The target is 3-aminobutyryl-CoA ammonia lyase from Acetoanaerobium sticklandii.

Target sequence: MKSVLKIRMSAHDAHYGGGLVDGARMLQLFGDVATELLIMNDGDEGLFKAYDMVEFMAPVFAGDYIEVEGSITEQGNTSRKMIFEARKVIVPRTDINDSACDVLETPIVVCRASGTCVVPKDKQRK

Starting nanobody, numbered sequentially along the chain: EVQLVESGGGVVQPGGSLRLSCAASGFTFSESVMAWYRQAAGIERELIASIDYYGSTHYVDSVKGRFTISRDNSENTMYLQMNSLRAEDTGLYYCARIDLYRPWKKYWGQGTLVTVSS

Predicted starting complex, target first:
Amino acid sequence: MKSVLKIRMSAHDAHYGGGLVDGARMLQLFGDVATELLIMNDGDEGLFKAYDMVEFMAPVFAGDYIEVEGSITEQGNTSRKMIFEARKVIVPRTDINDSACDVLETPIVVCRASGTCVVPKDKQRK
Amino acid sequence: EVQLVESGGGVVQPGGSLRLSCAASGFTFSESVMAWYRQAAGIERELIASIDYYGSTHYVDSVKGRFTISRDNSENTMYLQMNSLRAEDTGLYYCARIDLYRPWKKYWGQGTLVTVSS
């Protein structure tokens, strides 16, 4: 079971110097993917309990298109273990002009994570 | 200084196999995104496979199932195992390192020639 989200980083997302997007923005997107997985699996939004690993692997800038993917790897009575990956797939070419962009020949992973969500038994609808 | 040296090219019959190597130096190989590109005569270099430092791979459709990219971080070497070779696989094969800040920028090797004779 997979969830996929594609989103463009806005100027608002890039509030650090050099147009850099905070790594936490990726975790927000992982939260959205995790919630979709819980809805599909259990019929409930559930709760994100904890990450056990987060690794930031490449910088993210305003205007980047980020593809975020997640999946359930283990299912307990109330727990759902998940893995996540965010990849940049389109980048601005501000070195060329204000509007130039490239579709990358290969996606570049910008963040990976794993974690656990929970859905209480009385809220599980599946 | 970034250096990438390809080897293992040669002449092979259709249906044959070759293994290419790329020896890397001048950067932290174990933290890099590496790729193989191919250039046929009169055509721009095209990406064929990439591998990140976790070992996650990407392939173009024309080589999926036939080619395998791999890396050995202890030897600072990337490999391309090419099976079921076809005449259209003939070309100059380049090792590349992809810049993570400016991913349109590549650092290139010299290339190694693969000829699939029919």

Every structure described here, and every gain, loss or tie, is computed rather than measured.

## Candidate 1: positions 53 and 101

We begin with Y53E/Y101I, which is predicted to impair binding severely. The binder's Tyr53 hydrogen-bonds to target Glu55 and rests on Met57, while its Tyr101 lies against target Pro59 and Phe61. After the replacements, the nanobody cannot be placed reliably. Charge repulsion from Glu55 or the loss of either ring could be responsible. The starting sequence remains our working design.

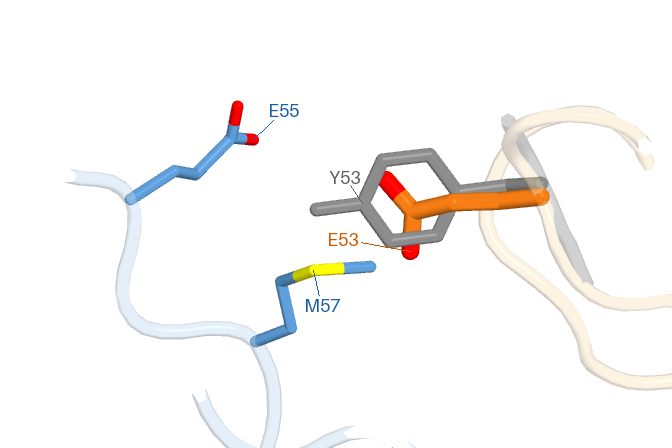
Y53E near target Glu55 and Met57, with the old side chain gray, the new one orange and target residues blue. Only one of the repeated predictions is pictured each time, with dashes for its possible hydrogen bonds; the text follows the consensus of the predictions, so the two can differ.

## Candidate 2: positions 52 and 104

D52Y/W104N also brings a large predicted loss. It removes the binder's Asp52, which forms a salt bridge with target Arg112, and its Trp104, which covers target Val91 and Arg93. The resulting model is too uncertain to apportion blame.

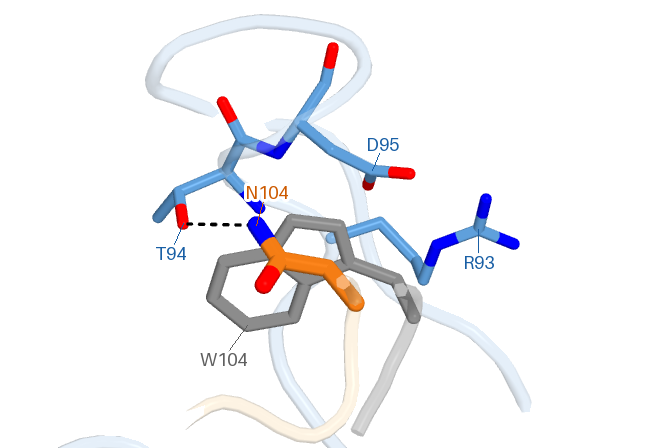
W104N with target Arg93, Thr94 and Asp95, the old binder overlaid on the new pose.

## Candidate 3: position 52

D52Q scores below the working design. Neutral glutamine gives up the salt bridge, instead hydrogen-bonding to the backbone of target Pro107 and touching Val109. Neighbouring contacts shift too: the binder's Ser50 loses its hydrogen bond to target Thr106. Apparently the new contacts do not repay the losses here.

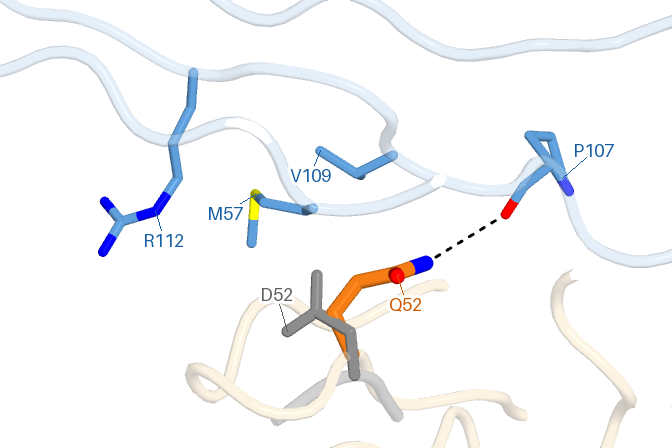
D52Q among target Met57, Pro107, Val109 and Arg112.

## Candidate 4: position 104

With W104Y we get a large predicted loss, and no trustworthy complex. Tyrosine is still aromatic, but its smaller ring may not cover target Val91 and Arg93 as tryptophan does.

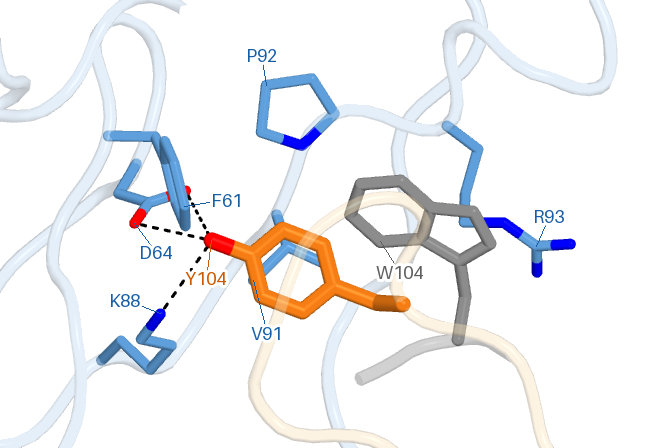
W104Y near target Val91, Pro92 and Arg93, the old binder overlaid on the new pose.

## Candidate 5: position 104

W104N alone scores far below the working design. A short polar amide replaces the broad ring against target Val91 and Arg93, and the placement becomes uncertain. This replacement is therefore enough for a loss like candidate 2's.

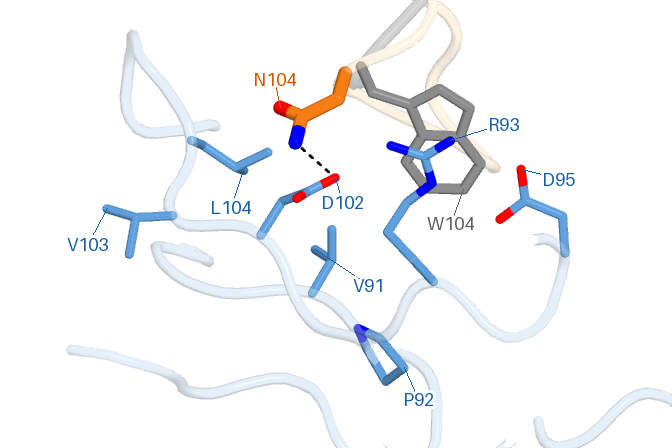
W104N beside target Val91, Arg93, Asp95 and Leu104.

## Candidate 6: position 101

Y101M is predicted to impair binding sharply, leaving no dependable pose. Methionine is hydrophobic but flexible, which suggests that target Pro59 and Phe61 are better served by a flat, rigid ring.

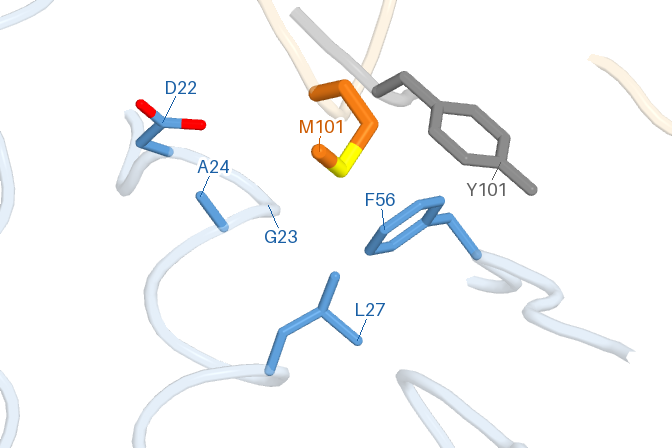
Y101M with target Asp22, Leu27 and Phe56, the old binder overlaid on the new pose.

## Candidate 7: positions 58 and 101

H58Y/Y101W gives a predicted gain and becomes the working design. The binder's Tyr58 sits on target Thr106 and Pro107, as histidine did. Its Trp101 keeps target Pro59 and Phe61 and also reaches Leu20. That wider hydrophobic coverage is a plausible cause, though this pair alone cannot separate the replacements.

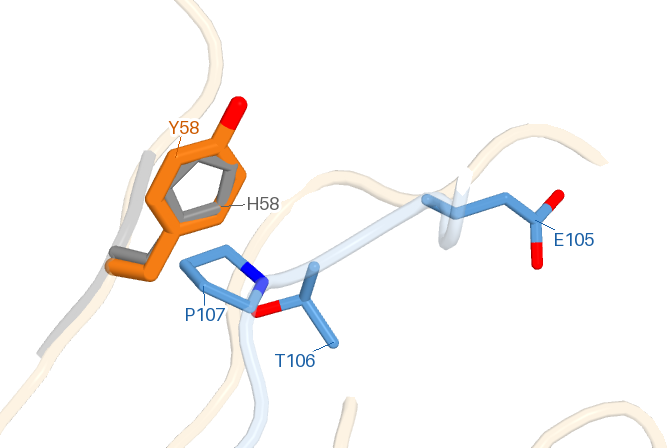
H58Y against target Glu105, Thr106 and Pro107.

## Candidate 8: position 54

Y54W scores level with the working design and is not kept. Tryptophan retains the contacts with target Met57 and Arg112, adds Met53 and hydrogen-bonds to Glu55. Meanwhile the binder's Asp52 loses its salt bridge, so the effects may cancel.

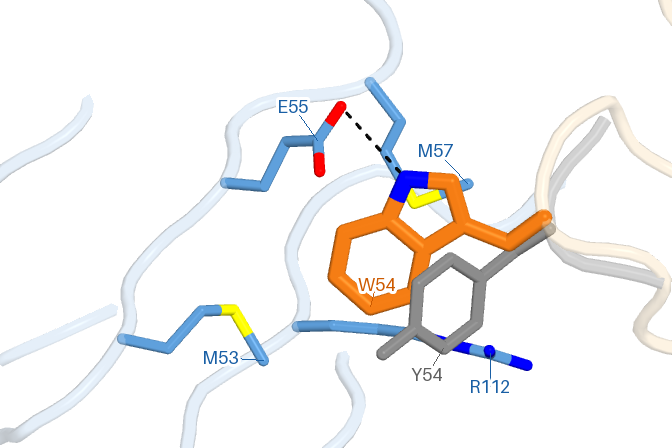
Y54W among target Met53, Glu55, Met57 and Arg112.

## Candidate 9: position 104

W104Y, now alongside Trp101, again produces a large predicted loss. The binder's Trp104 spans target Val91, Arg93 and Asp95, and with tyrosine no credible arrangement emerges. The larger ring at 101 evidently cannot compensate.

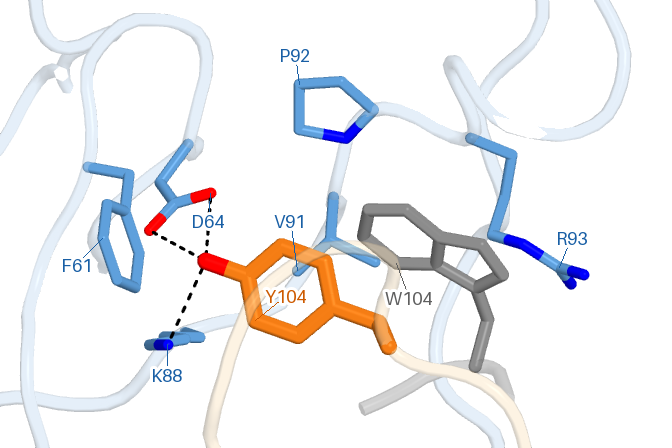
W104Y near target Lys88, Val91 and Arg93, the old binder overlaid on the new pose.

## Candidate 10: positions 53 and 56

Y53S/S56T leaves predicted binding about unchanged, and we set it aside. The binder's Ser53 lacks tyrosine's hydrogen bond to target Glu55 and only grazes Met57. Target Arg112 loses its hydrogen bond from binder position 56 and its salt bridge with Asp52. The contacts do not explain why this costs so little.

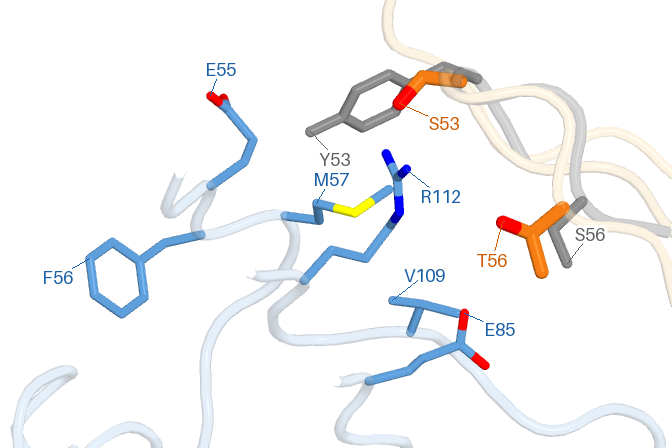
Y53S/S56T with target Glu55, Met57, Glu85, Val109 and Arg112.

## Candidate 11: position 52

This time D52Q roughly ties with the working design, which keeps aspartate. Glutamine again trades target Arg112 for the Pro107 backbone and Val109. Now, however, the binder's Tyr54 picks up a hydrogen bond to Arg112, and its Ser50 keeps the one to target Thr106, perhaps explaining the difference from candidate 3.

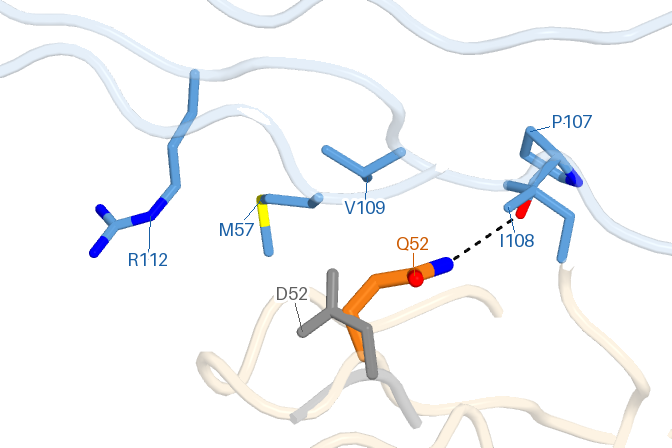
D52Q beside target Pro107, Ile108, Val109 and Arg112.

## Candidate 12: position 33

V33L is predicted to improve binding, and we carry it forward. Valine in CDR1 only brushes target Ile108, whereas the longer leucine settles against it. The binder's Pro103 now meets Ile108 too. The extra carbon probably closes a gap in this hydrophobic patch.

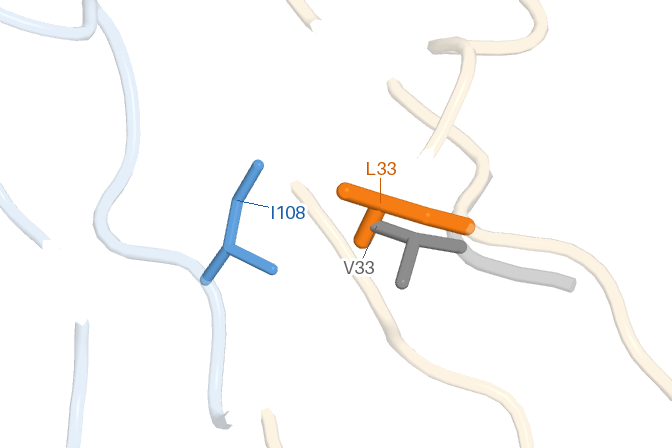
V33L next to target Ile108.

## Candidate 13: position 58

Reverting with Y58H makes little predicted difference, so tyrosine stays. Either ring lies on target Thr106 and Pro107, although here the binder's Tyr54 lets go of target Glu55. The tie suggests that Trp101 supplies most of the gain in candidate 7.

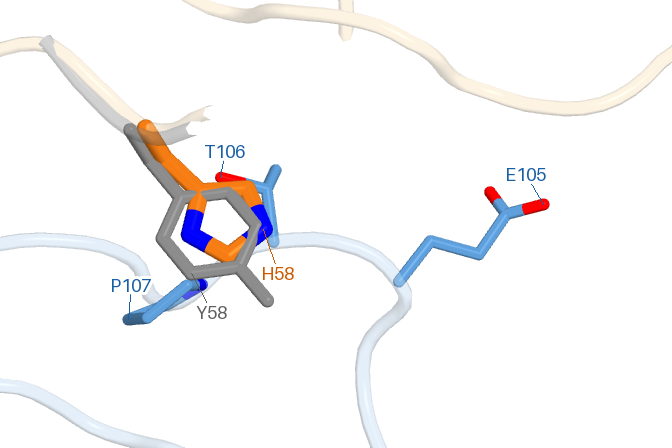
Y58H against target Glu105, Thr106 and Pro107.

## Candidate 14: position 54

Y54Q scores above the working design and takes its place. Glutamine preserves the hydrogen bond to target Glu55 and the contact with Met57, and it hydrogen-bonds to Arg112, where tyrosine merely leans. An amide both donates and accepts hydrogen bonds, which likely suits these oppositely charged neighbours.

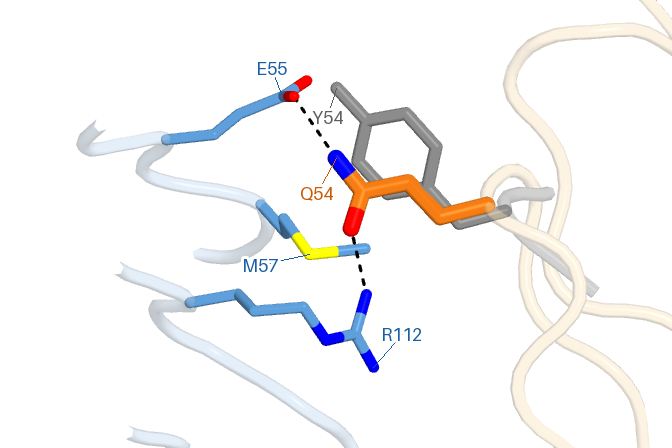
Y54Q with target Glu55, Met57 and Arg112.

## Candidate 15: position 104

On this background, W104Y is still a large predicted loss. Without tryptophan across target Val91, Arg93 and Asp95, the docking is unreliable despite the improvements elsewhere.

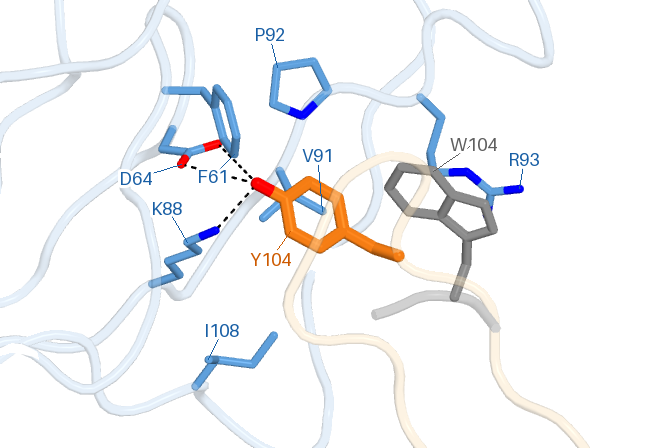
W104Y near target Phe61, Val91, Arg93 and Ile108.

## Candidate 16: positions 53 and 101

Y53F/W101F is predicted to impair binding. The binder's Phe53 stays against target Glu55 and Met57 but has no hydroxyl for the hydrogen bond. Its Phe101 holds target Pro59 and Phe61 but falls short of Leu20. The earlier tolerance of serine at 53 points toward position 101, though neither replacement is tested alone.

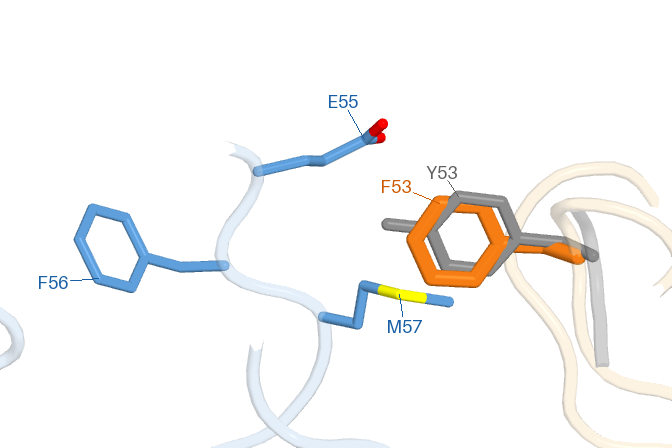
Y53F beside target Glu55, Phe56 and Met57.

## Candidate 17: position 104

W104Q scores below the working design. Glutamine keeps target Arg93 but loses Val91 and Asp95, and the binder's Pro103 also leaves Val91. The penalty is milder than with tyrosine or asparagine, so size alone cannot be the rule. Perhaps glutamine has the reach and flexibility to lie along the arginine.

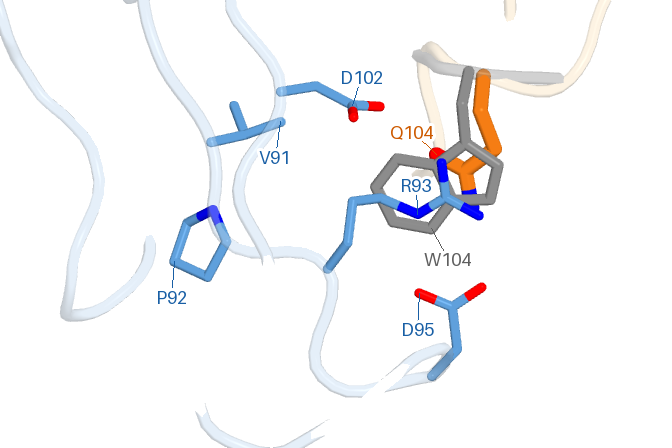
W104Q with target Val91, Arg93 and Asp95.

## Candidate 18: positions 101 and 104

For W101N/W104Q, the predicted loss is large. The binder's Gln104 again holds only target Arg93, while its Asn101 keeps target Pro59 and loses Leu20 and Phe61. Binder Leu100 also leaves target Ala58. Comparison with candidate 17 assigns the added damage to W101N, probably through lost hydrophobic coverage.

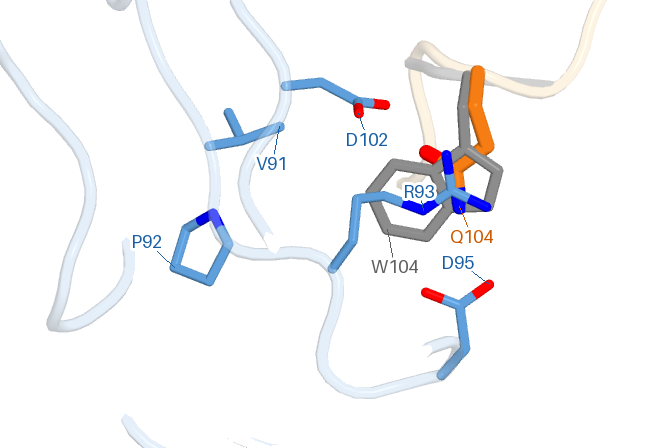
W104Q near target Val91, Pro92, Arg93 and Asp102.

## Candidate 19: positions 101 and 103

W101F/P103Y falls far below the working design, with no convincing placement. The binder's Pro103 had nestled among target Val91, Leu104 and Ile108. Tyrosine may crowd that space or loosen CDR3, but the smaller ring at 101 may contribute as well.

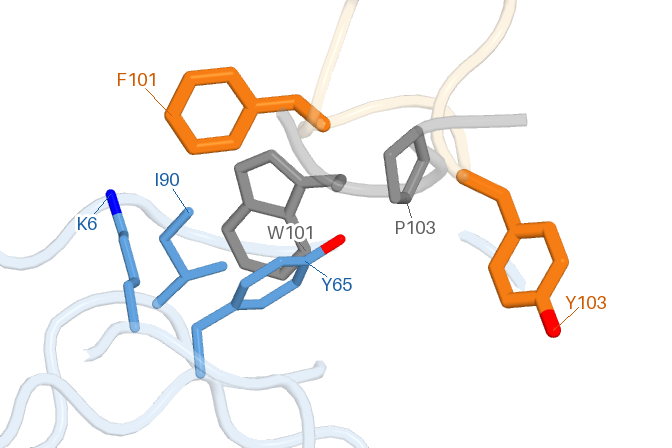
W101F/P103Y with target Lys6, Tyr65 and Ile90, the old binder overlaid on the new pose.

## What the predictions favor

The best design is candidate 14, which carries V33L/Y54Q/H58Y/Y101W. It scores far above the start, and its interface is modelled with confidence.

Its sequence: EVQLVESGGGVVQPGGSLRLSCAASGFTFSESLMAWYRQAAGIERELIASIDYQGSTYYVDSVKGRFTISRDNSENTMYLQMNSLRAEDTGLYYCARIDLWRPWKKYWGQGTLVTVSS

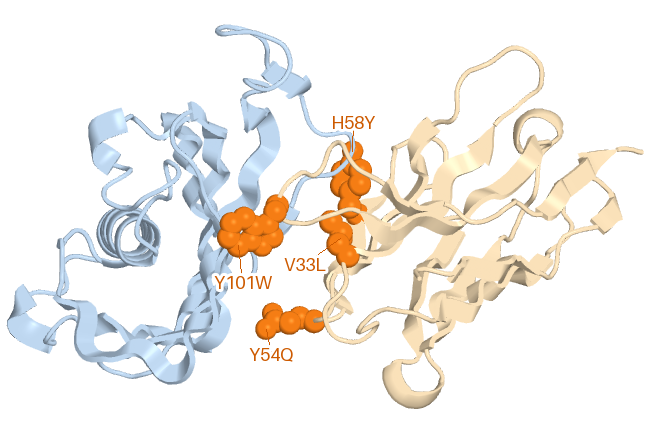
The whole final complex, target pale blue and binder pale orange, with side chains that differ from the start as orange spheres.

Above all, the predictions favor tryptophans in CDR3: at 101 over target Leu20, Pro59 and Phe61, and at 104 across target Val91, Arg93 and Asp95. They also favor leucine at binder position 33, joining Pro103 against target Ile108, and glutamine at 54, linking target Glu55 and Arg112.

The binder's Tyr37, Leu47, Ser50 and Lys106 hold the target's Glu105 and Thr106 stretch, but are never varied. Binder position 58 accepts histidine or tyrosine, and 53 and 56 tolerate serine and threonine together. At 52, aspartate is safer than glutamine, whose cost depends on the background.

What the predictions warn against is giving up the broad rings at 101 and 104, where even tyrosine cannot stand in for Trp104. An acid at 53 and bulky rings at 52 or 103 are also suspect, though each appears only alongside another replacement.